Designing a minibinder against a flavin reductase like protein

The target is a flavin reductase like domain-containing protein from Planctomycetota.

Target sequence: MITEDPLHDAIGGAIGRIPSGLFILTARYEDQRTGMLVSWVQQVSFKPPMVCAVIGKGRPIMPLISESRQFGLCQLPKDDKILLRKFASGIDNNEDPFLGFDLLTDTRIGAPILAQSLSYLECEVATHIDVEGDHDLFVGRVISGAKLSDTEPFIHLRDSGFKY

Starting binder sequence: NKEEDKREEEIIDYWEKFLDSVEKGELFNVSEQAFKMMEKIYLKRAKRFKERGNEKLYKRAMKNYERFKKLYEEAKAKQ

Backbone model:
Amino acid sequence: MITEDPLHDAIGGAIGRIPSGLFILTARYEDQRTGMLVSWVQQVSFKPPMVCAVIGKGRPIMPLISESRQFGLCQLPKDDKILLRKFASGIDNNEDPFLGFDLLTDTRIGAPILAQSLSYLECEVATHIDVEGDHDLFVGRVISGAKLSDTEPFIHLRDSGFKY
Amino acid sequence: NKEEDKREEEIIDYWEKFLDSVEKGELFNVSEQAFKMMEKIYLKRAKRFKERGNEKLYKRAMKNYERFKKLYEEAKAKQ
């Protein structure tokens, strides 16, 4: 029997009010690189500076992060529809989604860093945590990064925490 | 070295558990592309372990390669 569960809906409504930024998560291993839109990014340490990125199991970027032990986070400025459109959709097999976008060239990690980012972080994986749900956490030590503009960030809110 | 081998084993442990979950039907909606990427990665990993003479990790990596290859072919055949 399929019924609407009021507790499940109430929980989803509450979780959906947790605000998040919007980022392009990037990674590279050997001749493969890709990126995907993510919103579940959180600071987890001051000393050393650390963040985490939460990634759905089975996404193509996971093998690249796992093998390289590095990832980039490129924060979207408010109203950047071009980056959003490119990375919100699926990236085709063997596609290089970064063609046509300017990348920073003086970076410490191999993952691509989008020059139009509001801010960026270059991370080395400290811990990969399987929380026994449908997503994993990648905790990264931040080894480089910068704020590139003062424009407003994209702020993401959801009607339900059970949808992106 | 010992620290590198420990990290390699931890990565292999994760992906073996991942494969177990997919094969049991507990994890679904895994990207066909992810299976193909992992197939390629594990073949290269196995070759590196063979070159190092690490037979145990070579066998584990080859087993993971075969499992990812099968899952890729199954996902591709569905469409």
């Amino acid at each position: 029997m399929i019924t609407e569960d009021p507790l499940h809906d109430a929980i989803g409504g509450a979780i959906g009010r947790i605000p998040s930024g919007l980022f392009i998560l990037t990674a590279r291993y050997e001749d493969q690189r890709t990126g995907m839109l993510v919103s579940w990014v959180q600071q987890v340490s001051f000393k050393p500076p650390m963040v985490c990125a939460v990634i759905g199991k089975g996404r193509p970027i996971m093998p690249l992060i796992s093998e390289s032990r590095q990832f980039g986070l490129c924060q979207l400025p408010k109203d950047d529809k071009i980056l959003l459109r490119k990375f919100a959709s699926g990236i085709d097999n063997n596609e290089d989604p970064f063609l046509g976008f300017d990348l920073l060239t003086d970076t410490r990690i191999g993952a691509p860093i989008l020059a139009q980012s509001l801010s960026y972080l270059e991370c080395e994986v400290a811990t990969h945590i399987d929380v026994e749900g449908d997503h994993d956490l990648f905790v990264g030590r931040v080894i480089s990064g910068a704020k590139l503009s003062d424009t407003e960030p994209f702020i993401h809110l959801r009607d339900s925490g059970f949808k992106y | 070295n010992k620290e590198e081998d420990k990290r390699e084993e931890e990565i292999i442990d994760y992906w073996e558990k991942f494969l177990d979950s997919v094969e049991k039907g507990e994890l679904f909606n895994v990207s066909e592309q992810a299976f193909k990427m992992m197939e390629k990665i594990y073949l290269k990993r196995a070759k590196r372990f063979k070159e190092r003479g690490n037979e145990k990790l070579y066998k584990r990596a080859m087993k993971n390669y075969e499992r990812f290859k099968k899952l890729y072919e199954e996902a591709k055949a569905k469409q």

All structures and outcomes here come from a structural model, so they are plausible predictions that no experiment has checked.

What happens with M38V+R45A, in the binder's second helix? M38 rests against the target's P63, and R45 forms a salt bridge with its E67. Predicted affinity is far lower, and the start remains the running best. The model cannot place this binder reliably. Losing the charge pair may be responsible, or valine may suit the helix poorly; the design cannot separate the two.

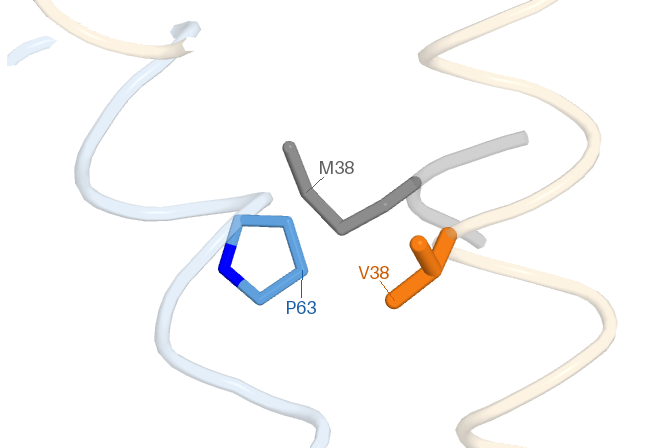
M38V beside target P63, with the old side chain in gray, the new one in orange and target residues in blue. Only one of the repeated predictions is pictured each time, with dashes for its possible hydrogen bonds; the text goes by what most predictions agree on, which may be fewer bonds.

How about W15Y+I41Q? W15, in the first helix, lies on target M62, P63 and S66 and hydrogen bonds to S66, while I41 touches target Y29, P63 and E67. Predicted affinity is lower, so both are dropped. Tyrosine only grazes the tryptophan's partners, glutamine shifts to P63 and L64, and the binder's S31 loses its backbone hydrogen bond to target G58. Less nonpolar coverage is a likely cause.

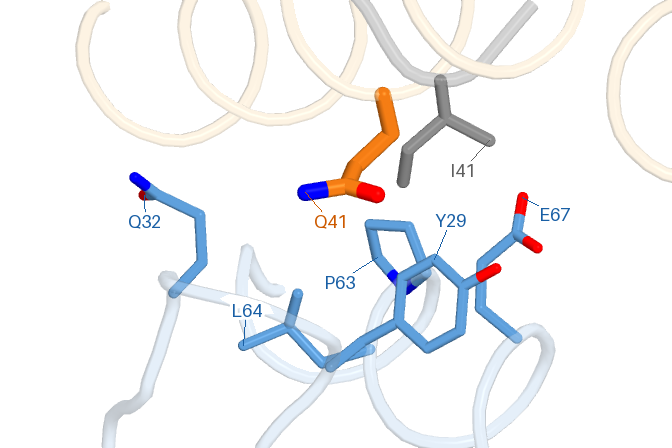
I41Q with target Y29, Q32, P63, L64 and E67.

What does F18L do, where a first-helix ring sits against target G58? It lowers predicted affinity and is discarded. Leucine makes no lasting contact. Glycine has no side chain and leaves its backbone exposed, which a broad, flat ring probably covers better.

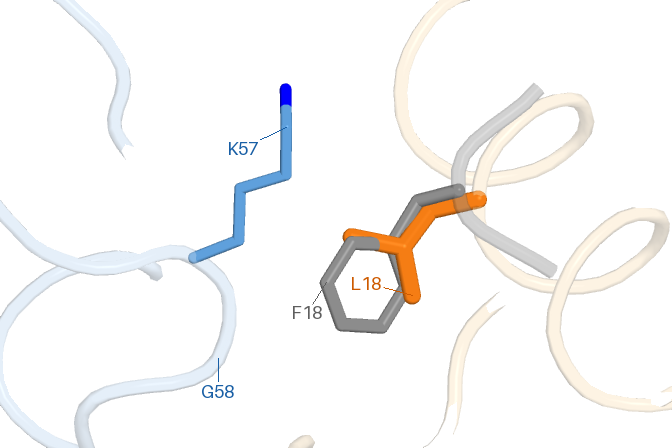
F18L with target K57 and G58.

And W15M+A34Y? This changes the tryptophan on target M62, P63 and S66, along with an alanine that brushes target G58 through P60, and P63. Predicted affinity comes out lower, leaving the running best in place. Y34 reaches G58, R59 and P63, but M15 holds nothing steadily, and the binder's Y14 and I41 lose packing. The added ring apparently cannot make up for these losses, and may cause some.

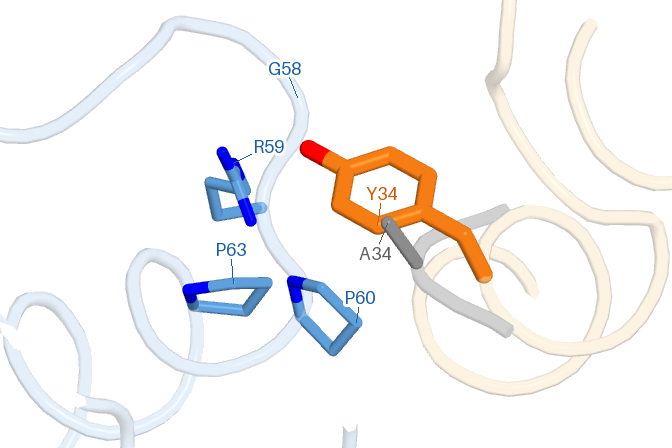
A34Y with target G58, R59, P60 and P63.

Where does K17F+M37Q lead? K17 pairs with the target's acidic D130 and E132, and M37 covers its P60, P63 and L64. Predicted affinity is much lower, and neither mutation is kept. No dependable bound structure emerges. Removing salt bridges could hurt, as could setting a polar amide on a greasy patch.

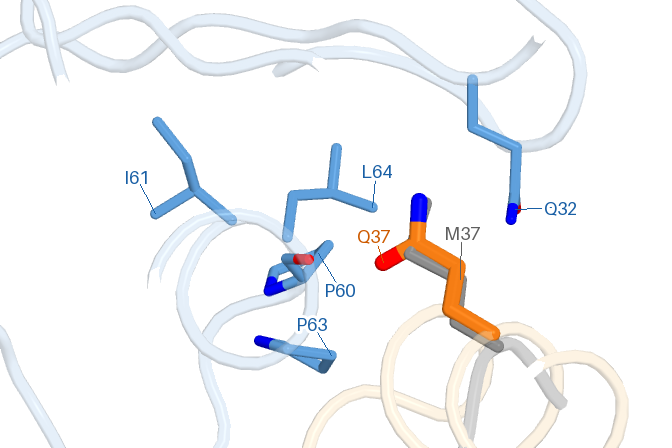
M37Q with target Q32, P60, I61, P63 and L64.

What of W15I+R48Y, which replaces the tryptophan bonded to target S66 and an arginine just within reach of target Y29? The pair is set aside with far lower predicted affinity. The binder's placement is too uncertain to read contacts. Isoleucine lacks tryptophan's broad ring and hydrogen bond donor, a plausible explanation, though R48Y may contribute.

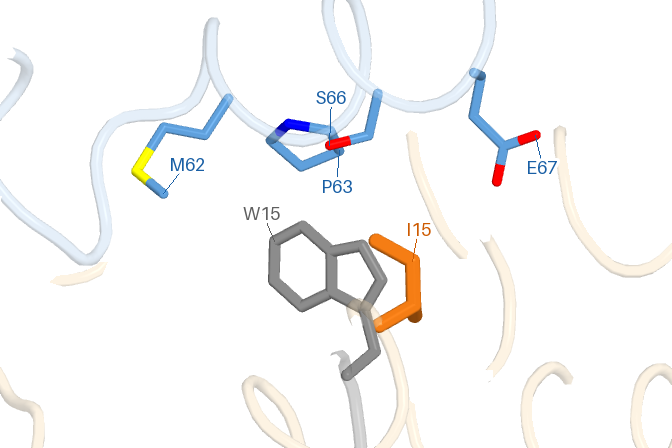
W15I with target M62, P63, S66 and E67.

Does I11V matter, at a first-helix position that skims target S66, E67 and R69? Predicted affinity is about the same, and I11 stays. Valine still skims S66 and E67, so the missing methyl group probably did little.

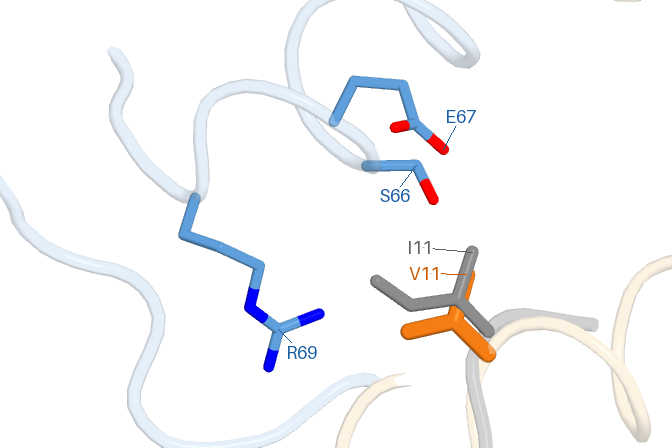
I11V with target S66, E67 and R69.

What if R45H alters the salt bridge to target E67? Predicted affinity hardly moves, and the running best keeps its arginine. Histidine lies against E67 and hydrogen bonds to it, suggesting that a polar partner can serve here without a full charge.

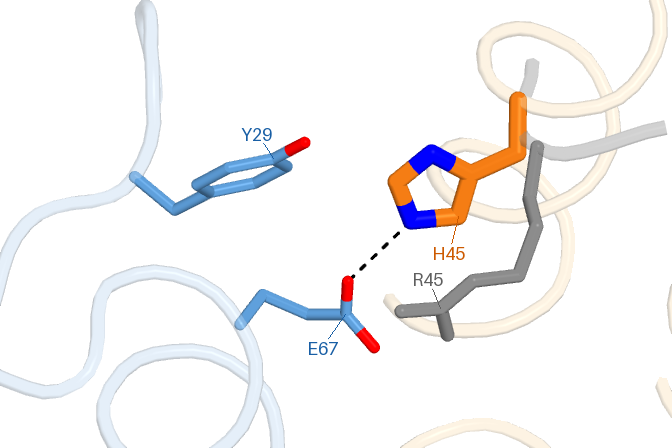
R45H with target Y29 and E67.

How does M37I+K40D fare? Both are in the second helix, M37 on target P60, P63 and L64, and K40 faintly touching target N94. Predicted affinity is higher, and this design becomes the running best. Isoleucine keeps methionine's partners and aspartate has no steady one, so the contacts do not explain the gain. A stiffer nonpolar side chain might help, as might the changed charge.

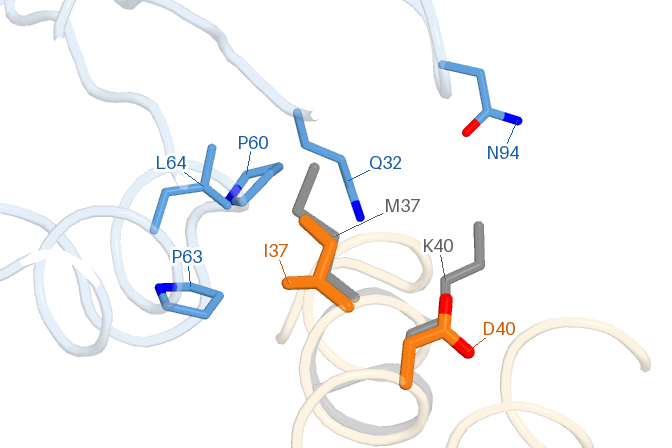
M37I+K40D with target Q32, P60, P63, L64 and N94.

What comes of F35Y, at a second-helix residue with no lasting target contact? Predicted affinity is essentially unchanged, and it is not adopted. Tyrosine also stays clear of the target, presumably leaving its hydroxyl nothing to add.

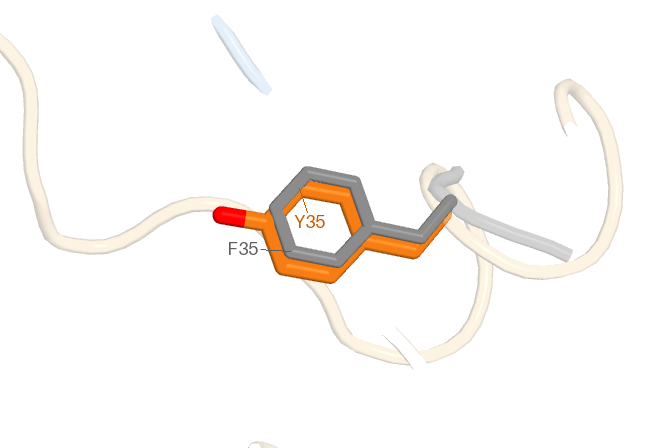
F35Y, with no target residue near enough to draw.

What about S31T+I41L? S31, in the loop between the binder's first two helices, bonds backbone to backbone with target G58 and touches P60; I41 now rests on target Y29 and E67. Predicted affinity is lower, and both are rejected. Threonine keeps the backbone bond and adds another to G58 but loses P60, while leucine retains isoleucine's partners. Fit may depend on exact shape here, though the contacts offer no clear explanation.

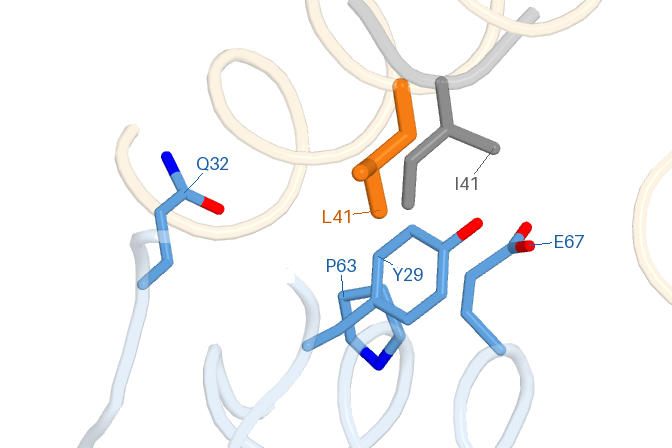
I41L with target Y29, Q32, P63 and E67.

How does the binder take Y14E+R45K? Y14, in the first helix, lies on target M62, H128 and D136 and hydrogen bonds to D136; R45 pairs with target E67. The result is lower predicted affinity, so the running best stands. Lysine preserves the salt bridge, while glutamate trades the ring's contacts for a bridge to target R69. The binder's W15 loses its bond to S66, and F18 leaves G58. Removing the ring probably unsettles this helix, though it is not tested alone.

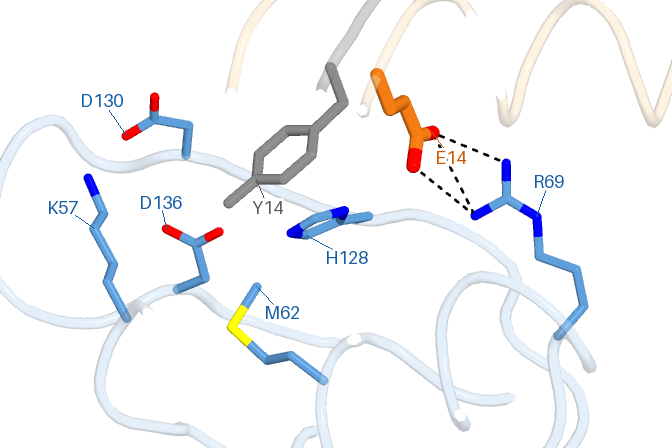
Y14E with target K57, M62, R69, H128, D130 and D136.

What follows from Q33L+M38S, in the second helix? Q33 touches target P60 and N93, and M38 touches target P63. Predicted affinity is higher, and both join the running best. Leucine keeps the same partners and serine only grazes P63, while the binder's I41, K44 and R45 gain packing on target P63, E30 and E67, respectively. Leucine may suit the proline better, or the small serine may let the helix settle closer.

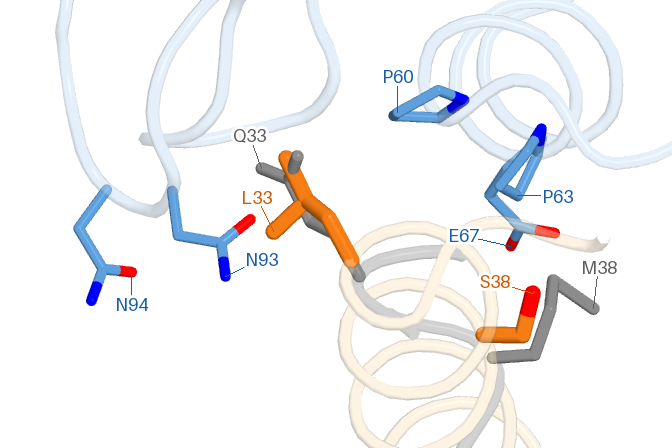
Q33L+M38S with target P60, P63, E67, N93 and N94.

What does S21R bring to a first-helix position with no steady target partner? Predicted affinity is lower, and serine stays. The arginine lands near the target's positively charged K57, so repulsion is the likely cost.

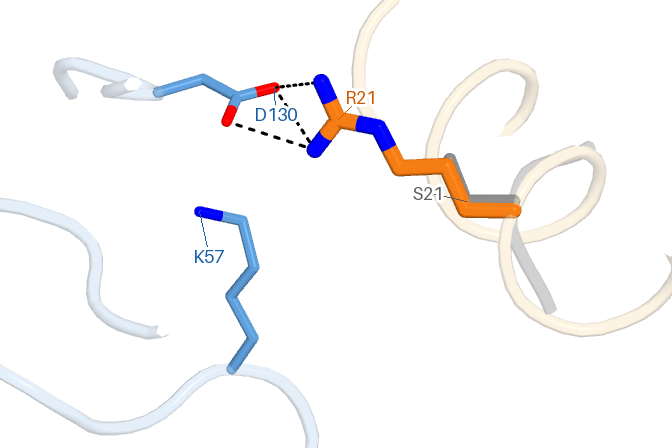
S21R with target K57 and D130.

And S21R+E66K, adding a third-helix mutation at another residue without lasting target contact? Predicted affinity is lower than for the running best, and neither is retained. R21 now forms salt bridges with target D130 and E132 but remains near K57, while the binder's K66 engages nothing. Exposed salt bridges often give little, and these seem not to offset the repulsion.

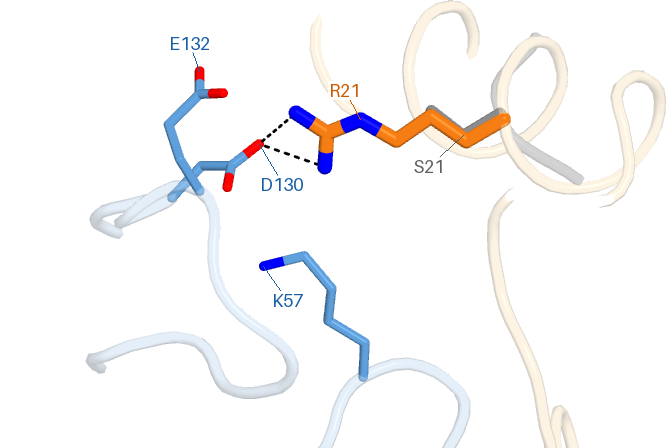
S21R with target K57, D130 and E132.

What happens when I37Y replaces the isoleucine on target P60, P63 and L64? Predicted affinity is higher, making this the running best. Tyrosine keeps those contacts, extends to target Q32 and hydrogen bonds to target N94, which the binder's L33 now touches too. The ring probably covers the nonpolar patch while its hydroxyl satisfies the polar rim.

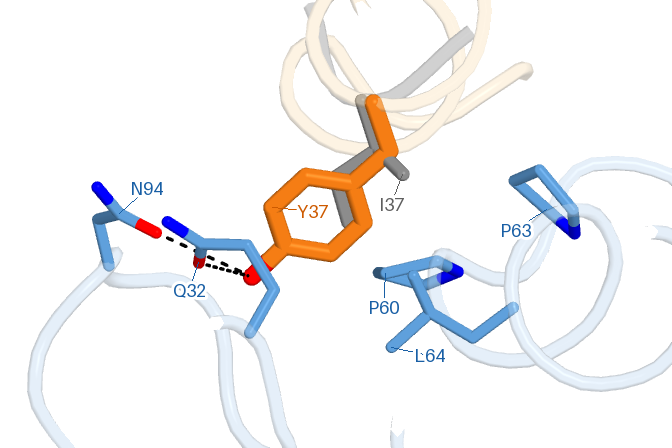
I37Y with target Q32, P60, P63, L64 and N94.

Does N64L, at a third-helix residue of the binder that holds no target contact, change anything? Predicted affinity stays about level, and asparagine is kept. Leucine makes no steady contact either, and the binder's R48 loses a hydrogen bond to target Y29 at no evident cost.

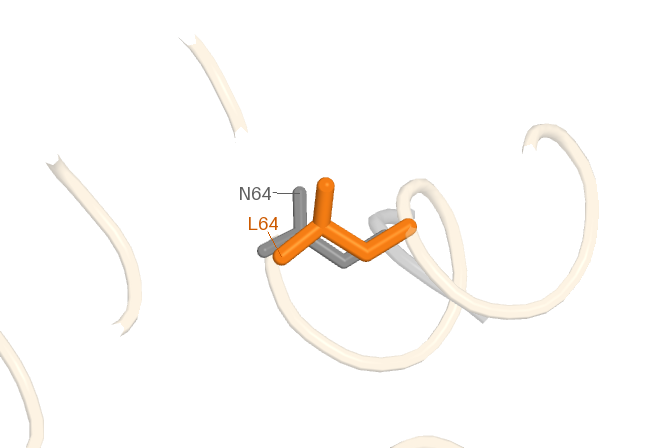
N64L, with no target residue close enough to show.

The best design overall carries Q33L+M37Y+M38S+K40D relative to the start. Its predicted affinity is far higher, and its interface is modelled with confidence.

Final binder sequence: NKEEDKREEEIIDYWEKFLDSVEKGELFNVSELAFKYSEDIYLKRAKRFKERGNEKLYKRAMKNYERFKKLYEEAKAKQ

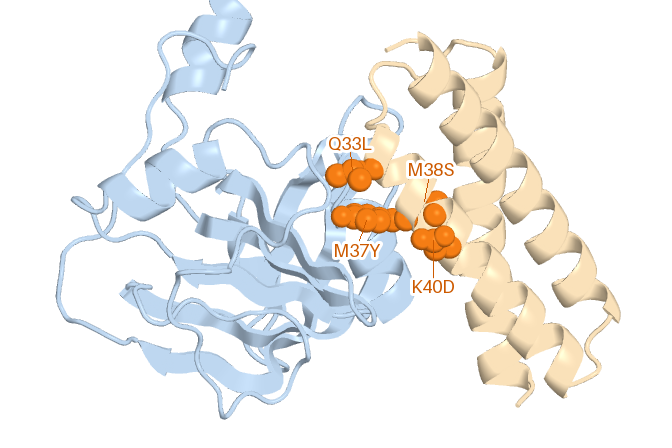
The final complex, with the target in pale blue, the binder in pale orange and side chains that differ from the start as orange spheres.

So what does this target want? The predictions favor nonpolar and aromatic cover for its stretch from G58 to S66. From the binder's first helix, that means F18 over G58, W15 on M62 and P63 with a bond to S66, and Y14 on M62 and H128 with a bond to D136. In the loop, L27 and V30 touch target K57 and G58, and S31 supplies the backbone bond to G58.

In the second helix, the predictions favor tyrosine at 37, the one gain traced to a single mutation, spanning target P60, P63 and L64 and bonding to N94. They also favor leucine at 33 together with serine at 38, and keeping I41 on target Y29, P63 and E67. At the edge, the binder's K44 pairs with target E30, and R45 and R48 with E67, although histidine serves about as well at 45.

The predictions argue against leucine at 18 and arginine at 21, near target K57. Less certainly, since these came in paired mutations, they discourage replacing Y14 or W15, putting glutamine at 37 or 41, and removing the polar side chain at 45.